Student: The target is a DUF4265 domain-containing protein from Pseudomonadota.

Target sequence: MSAKTIYNNTPLGSLVRFSNGEPRPPERFKRKVAAWENNNGSGRLVECAPPYEVGSYRAPASFTLQIGSYGSHGVVILVVRRVFSIDSELHFEIADRPKPGMVRVLTSFQGRDELQYLAADMAEARGWLSEHGYPGARCEVVGDEDFVDRSACQPRAA

Starting minibinder: MVRKMLREIMRMLRDNGVVDGPEVLRTYLFELPDYVFLRAYLRKGKLEESVTFSIVREEVERWLQ

Modelled complex:
Amino acid sequence: MSAKTIYNNTPLGSLVRFSNGEPRPPERFKRKVAAWENNNGSGRLVECAPPYEVGSYRAPASFTLQIGSYGSHGVVILVVRRVFSIDSELHFEIADRPKPGMVRVLTSFQGRDELQYLAADMAEARGWLSEHGYPGARCEVVGDEDFVDRSACQPRAA
Amino acid sequence: MVRKMLREIMRMLRDNGVVDGPEVLRTYLFELPDYVFLRAYLRKGKLEESVTFSIVREEVERWLQ
């Protein structure tokens, strides 16, 4: 499916695969594998951003996948996210969707929701928050609302 | 503080093989009650990535040494 389909139809917390259709190189070619992974991989959908303009510059709408995190001290120190324009020519698939009863841990960044964690239930979400210390974060229970908003923005918000 | 945080980000990326030689487009420094973190937007050719480095506020002064 297209990048526009992901942007319009995919709930935050979905696991998304992206690819350019090229086969993975042999593992012995580490640099080629790394270059291939730039266009072929998966991540969790954490943010959707509207288009914006500054002066004559235009940026299209985009979505962000969290690709990975790295740390060695019991605290997540480095989180890596990849930004995809809705004009991306990559192929996308939804590998998994948040299920009703799961809990999104959300923060606000530059006026937009950003997913920090997808928990199996509220107890896990609260435990995660106690360990990660995000004041101002909120929890949102995944429910039937996601089916109402999944493909078209209704008149309620725009 | 931002320059030191960027150097650490680049070191960690190199050590983990995630990013090689990126251009720093912009940075945002956030000081929260419990954390200080830097979000850096990086360009590697046509790719755009954001990287967040965080440190618990009580450790900041020791780390800046």

Tutor: All structures and outcomes here are computed predictions, not measurements.

Student: Binder F37, on strand 2, has no steady contact with the target. What affinity change is expected from F37R?

Tutor: A large predicted increase, making this the reference. R37 hydrogen-bonds to the backbone of target G133 and rests against Y134. Its long, polar side chain probably anchors a loop that phenylalanine leaves unused.

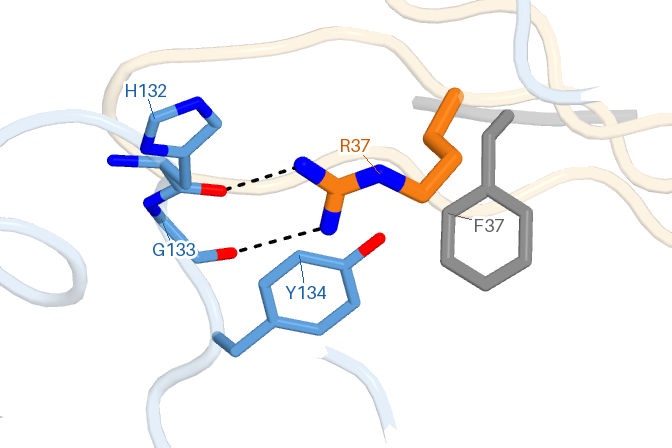
F37R, with the old side chain gray, the new one orange, and target H132, G133 and Y134 blue. The close-ups each come from a single predicted structure, whose polar contacts are dashed; a bond that most other predictions lack is treated as absent in the text.

Student: With R37 holding target G133 and Y134, is complex formation favoured or disfavoured by R37H?

Tutor: Strongly disfavoured, in the prediction. Histidine hydrogen-bonds to target Y134 but loses the G133 backbone bond, suggesting that arginine's reach matters.

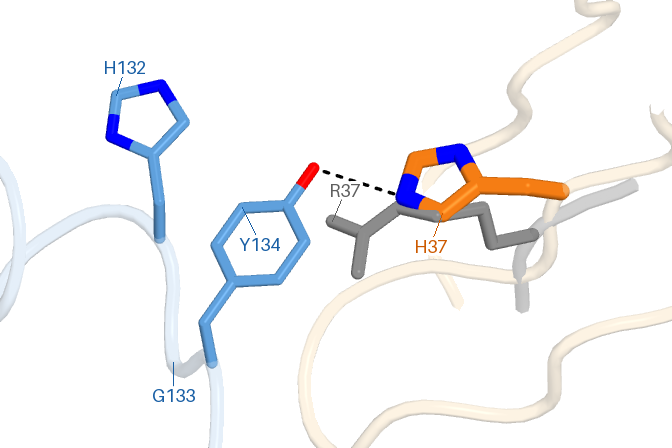
R37H beside target H132, G133 and Y134.

Student: Binder T52, on strand 3, pairs backbones with target V79 and hydrogen-bonds to R81. Is T52W likely to hurt the interaction?

Tutor: Yes, it is predicted to hurt badly. No reliable pose emerges; tryptophan may be too bulky for this spot along the paired strands.

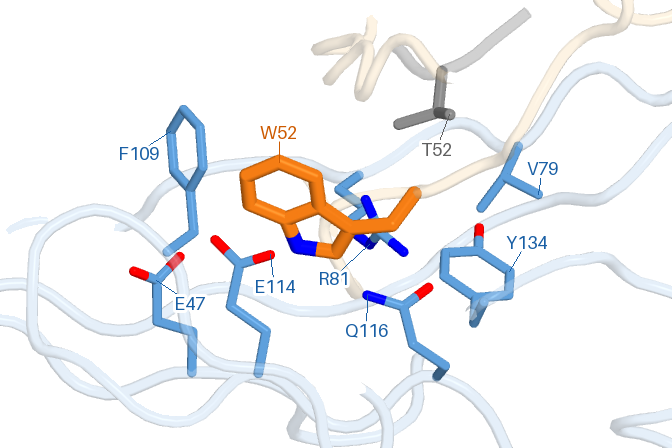
T52W laid onto the reference pose, near target V79, R81 and F109.

Student: Binder N16, on helix 1, touches target Y70, while binder R37 holds target G133 and Y134. Would N16F/R37L hurt how the binder sticks?

Tutor: Yes, severely, by the prediction. The binder cannot be placed with confidence. Losing arginine's hydrogen bond is a plausible cause, but the two substitutions' effects cannot be separated.

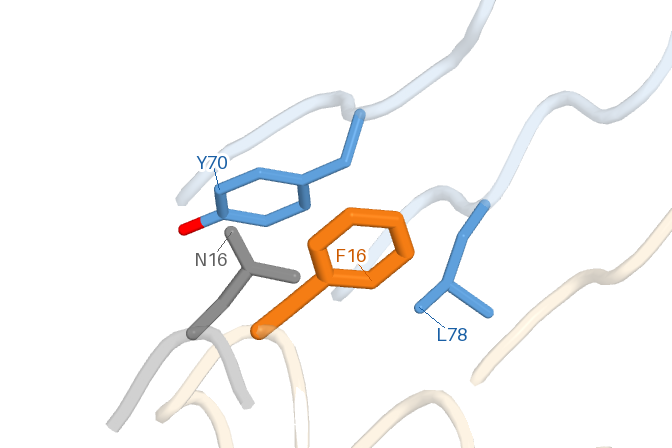
N16F beside target Y70 and L78.

Student: Binder F53, on strand 3, lies against target V76 and L78. How should F53L change affinity?

Tutor: A large decrease is expected. The complex has no dependable arrangement, perhaps because this reference needs the larger ring to cover those hydrophobic residues.

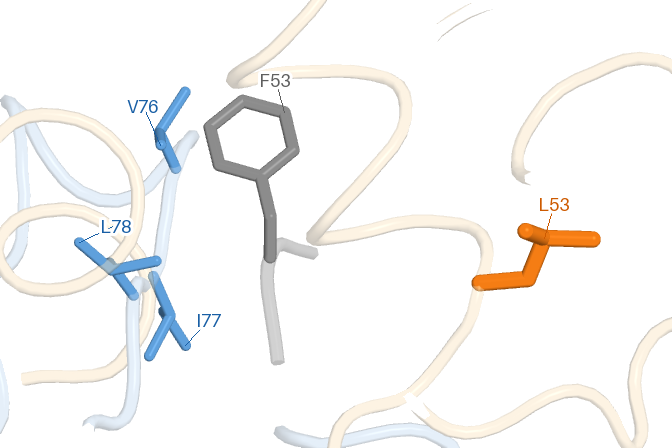
F53L laid onto the reference pose, near target V76, I77 and L78.

Student: Binder S54 pairs its backbone with target I77. Does S54Y favour or disfavour the complex?

Tutor: It is predicted to disfavour it heavily. The binder's placement becomes uncertain, possibly because a big ring crowds the strand pairing.

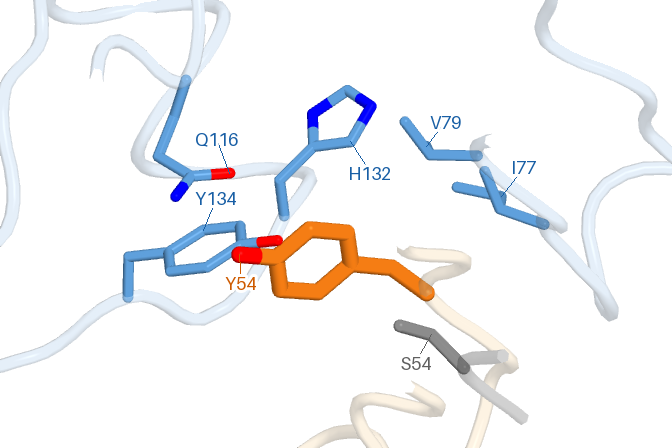
S54Y laid onto the reference pose, near target I77, V79 and Y134.

Student: Binder V56, further along strand 3, both packs against target V75 and bonds to its backbone. Is V56M likely to harm binding?

Tutor: Yes, considerable harm is predicted. Methionine keeps the backbone bond but loses the packing, so compact, branched valine seems the better fit.

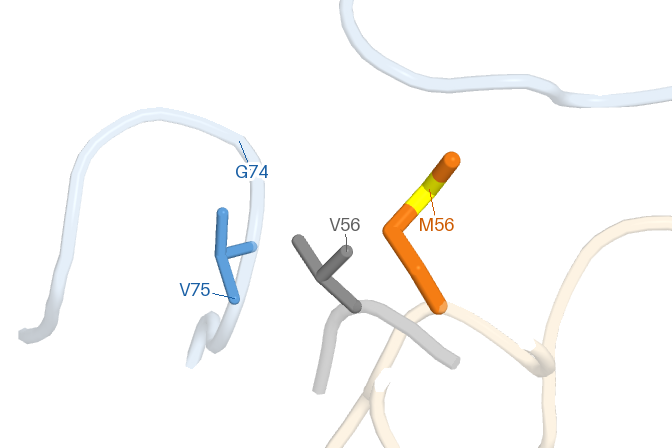
V56M beside target G74 and V75.

Student: Binder L47, at that strand's other end, contacts target N38 and R82. Would L47A loosen the binder's hold?

Tutor: Yes, the modelled hold is far weaker. Alanine only grazes target R82 and loses N38, presumably being too short to span them.

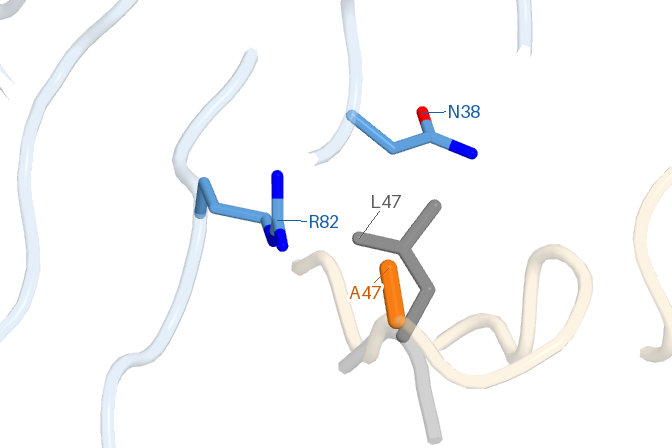
L47A beside target N38 and R82.

Student: Binder S50, on strand 3, pairs backbones with target R81. What is the expected affinity change for S50D?

Tutor: A predicted decrease. The binder sits differently, with D50 touching target V83 and bonding to its backbone instead. The added negative charge may unsettle the original pairing.

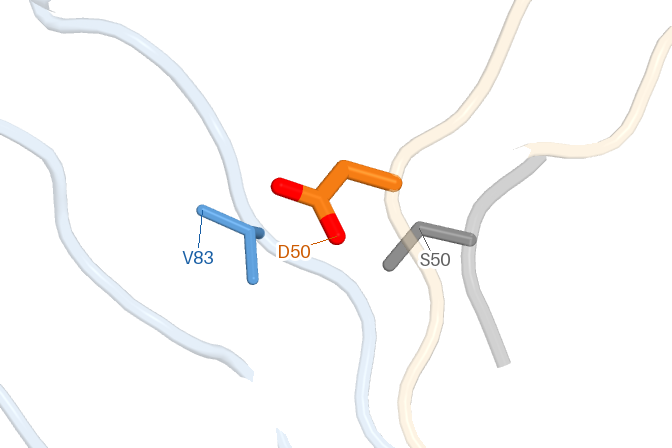
S50D near target V83, with the old binder laid onto the new pose.

Student: Binder N16 touches target Y70. Binder Y35, on strand 2, bonds to target E131's backbone and contacts H132 and G133. Is the complex favoured by N16F/Y35T?

Tutor: No, it is computed to be strongly disfavoured. F16 still touches target Y70, whereas T35 has no lasting contact. Losing tyrosine's reach may be responsible, though N16F could contribute.

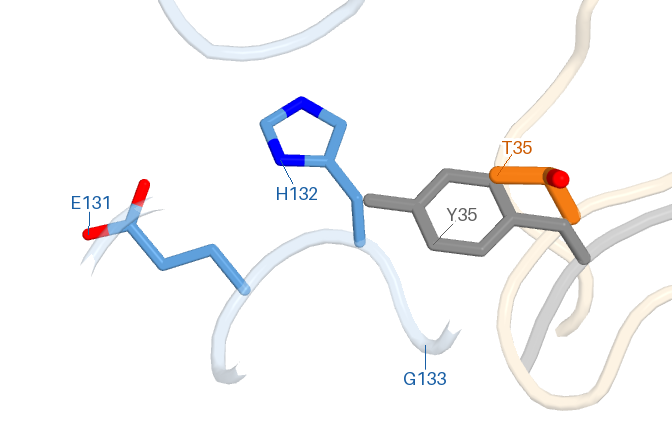
Y35T beside target E131, H132 and G133.

Student: Binder E49, on strand 3, lies against target R81 and R82, forming a salt bridge with the latter. Is E49R likely to hurt?

Tutor: Yes, a large loss is predicted. The pose changes and R49 finds no steady partner, probably because attraction to target R82 turns into repulsion.

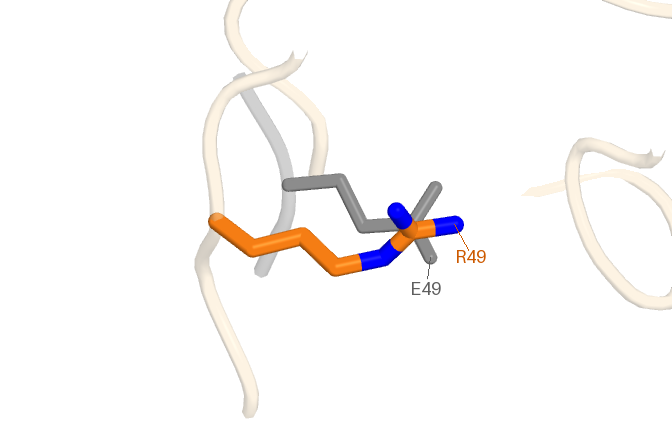
E49R with the old binder laid onto the new pose, and no target residue close enough to draw.

Student: Binder R39, on strand 2, forms salt bridges with target E47 and E114 and touches F109, but sits near positive R81. Would R39I hurt binding?

Tutor: Yes, it's predicted to hurt. Isoleucine keeps none of those contacts, which apparently outweigh any repulsion from target R81.

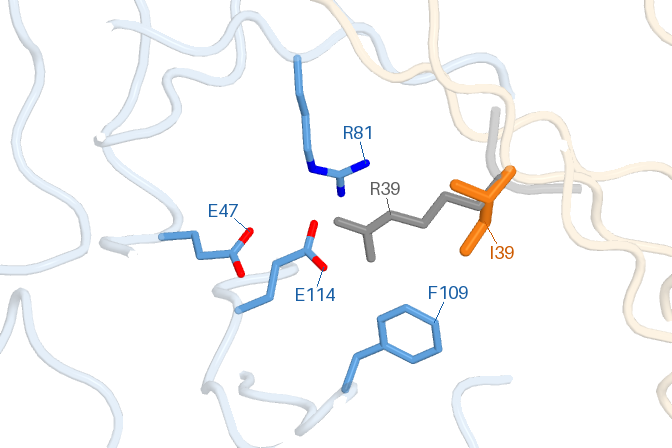
R39I beside target E47, R81, F109 and E114.

Student: The reference still carries only F37R. Its W63, on helix 2, touches target V76. What should W63R do to affinity?

Tutor: A large increase is predicted, so F37R/W63R becomes the reference. R63 still touches target V76, and binder V51 gains contact with target L78. These small differences don't explain so large a gain.

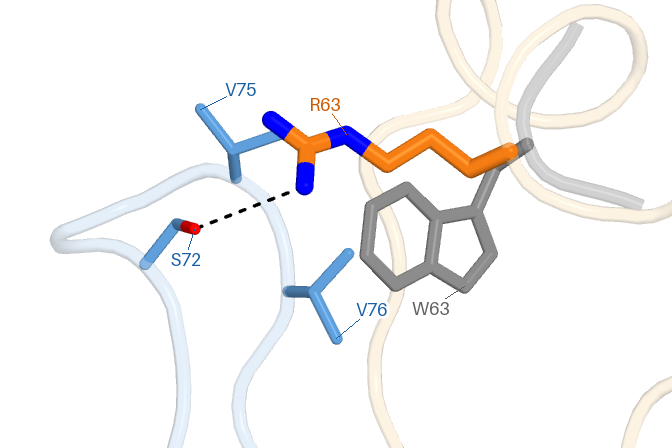
W63R beside target S72, V75 and V76.

Student: Binder S50 pairs with target R81, and binder R63 touches target V76. Does S50W/R63V favour or disfavour complex formation?

Tutor: It is predicted to favour it, and both substitutions enter the reference. W50 keeps the backbone bond and spreads over target T64, R81 and E114, while V63 retains contact with target V76. The added packing may help, but this step isolates neither substitution.

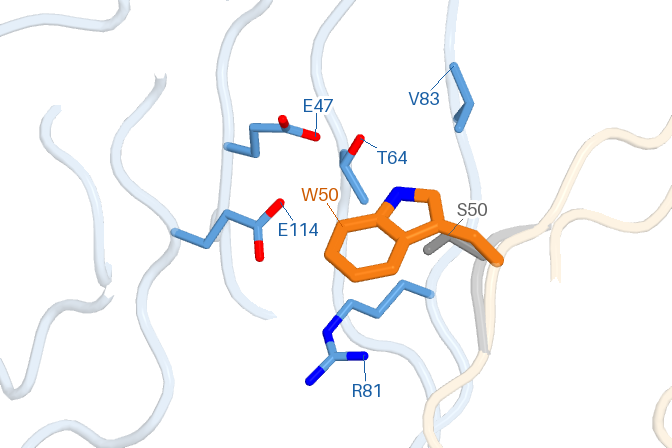
S50W beside target T64, R81 and E114.

Student: In this reference, binder F53 still contacts target V76 and L78. Is F53L likely to hurt here?

Tutor: No, predicted binding stays about the same, and the reference keeps F53. Leucine holds both contacts, while binder W50 trades its packing partners for target F109. The same substitution is costly in the earlier background, so the changes at binder positions 50 and 63 may make the interface more forgiving.

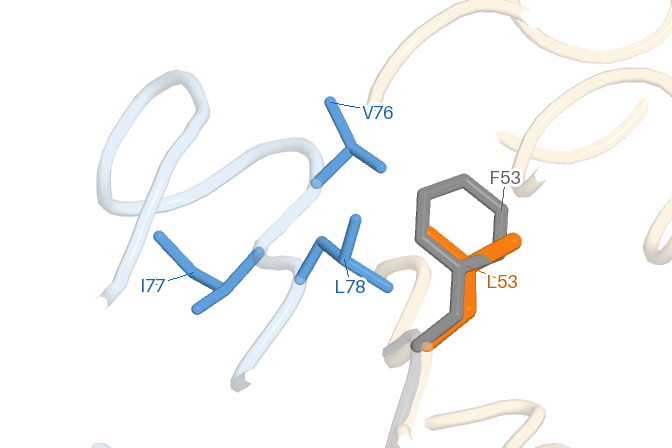
F53L beside target V76, I77 and L78.

Student: Binder W50 covers target T64, R81 and E114. Would W50D hurt how it sticks?

Tutor: Yes, it's predicted to hurt greatly, leaving no trustworthy pose. Aspartate removes the broad ring and may repel target E114, which would also fit the S50D result.

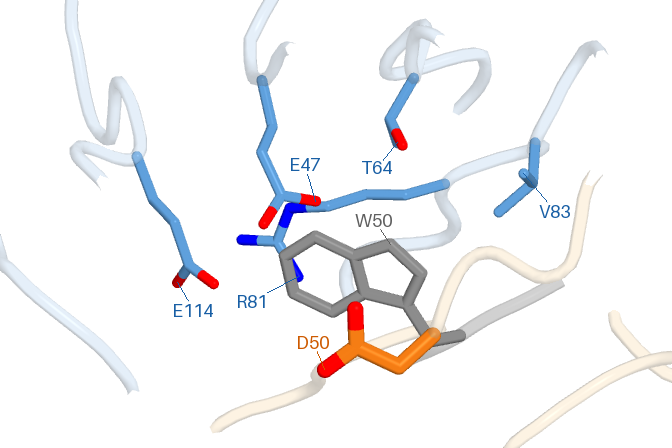
W50D laid onto the reference pose, near target T64, R81 and E114.

Student: Binder V51, on strand 3, nestles against target L78 and V80. What affinity change is expected for V51A?

Tutor: A large predicted decrease. Alanine merely brushes target R81, and binder Y35 and R37 lose their bonds to the backbones of target E131 and G133. Valine's packing probably helps seat the neighbouring strand too.

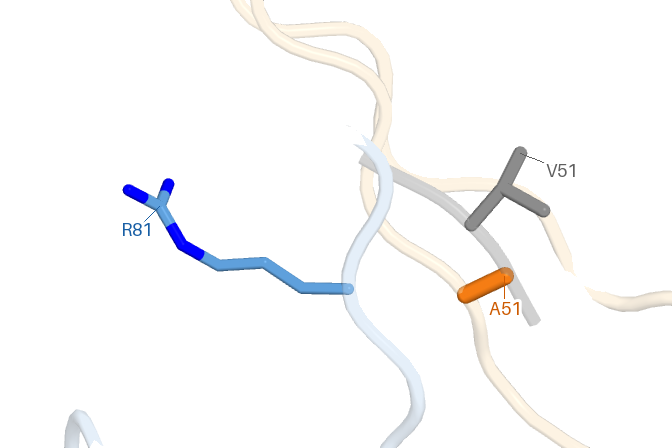
V51A near target R81, with the old binder laid onto the new pose.

Student: Which design ranks best overall?

Tutor: The one carrying F37R/S50W/W63V relative to the start. Its interface is confidently modelled, and its predicted binding is far better than the starting design's.

Final sequence: MVRKMLREIMRMLRDNGVVDGPEVLRTYLFELPDYVRLRAYLRKGKLEEWVTFSIVREEVERVLQ

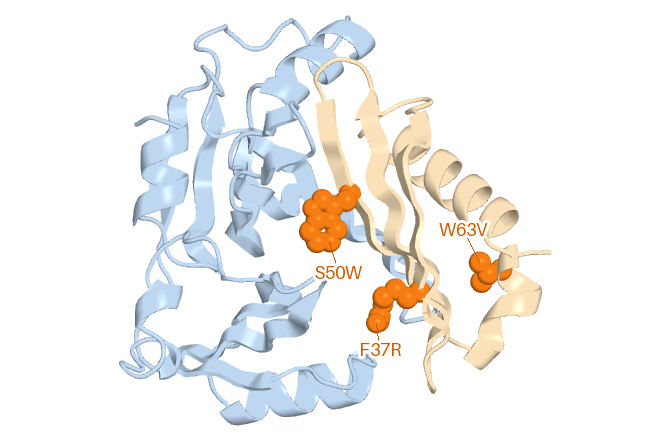
The final complex, with the target pale blue, the binder pale orange, and side chains that differ from the start as orange spheres.

Student: What does this target want from a binder?

Tutor: The predictions favour a binder strand paired along target V75 to V83, with side chains sized to their surroundings. That means hydrophobic L47, V51 and V56, small residues at 52 and 54, and acidic E49 facing target R82. Binder position 53 suits phenylalanine, with leucine tolerated only in the later background. Tryptophan at 50 and valine at 63 are favoured as a pair, and arginine at 63 ranks well above tryptophan.

On binder strand 2, they favour long side chains with polar tips: Y35 and R37 reaching the target backbone from E131 to G133, and R39 pairing with target E114.

They argue against large rings at binder positions 52 and 54, alanine at 47 or 51, methionine at 56, aspartate at 50, a positive charge at 49, and giving up the arginines at 37 and 39.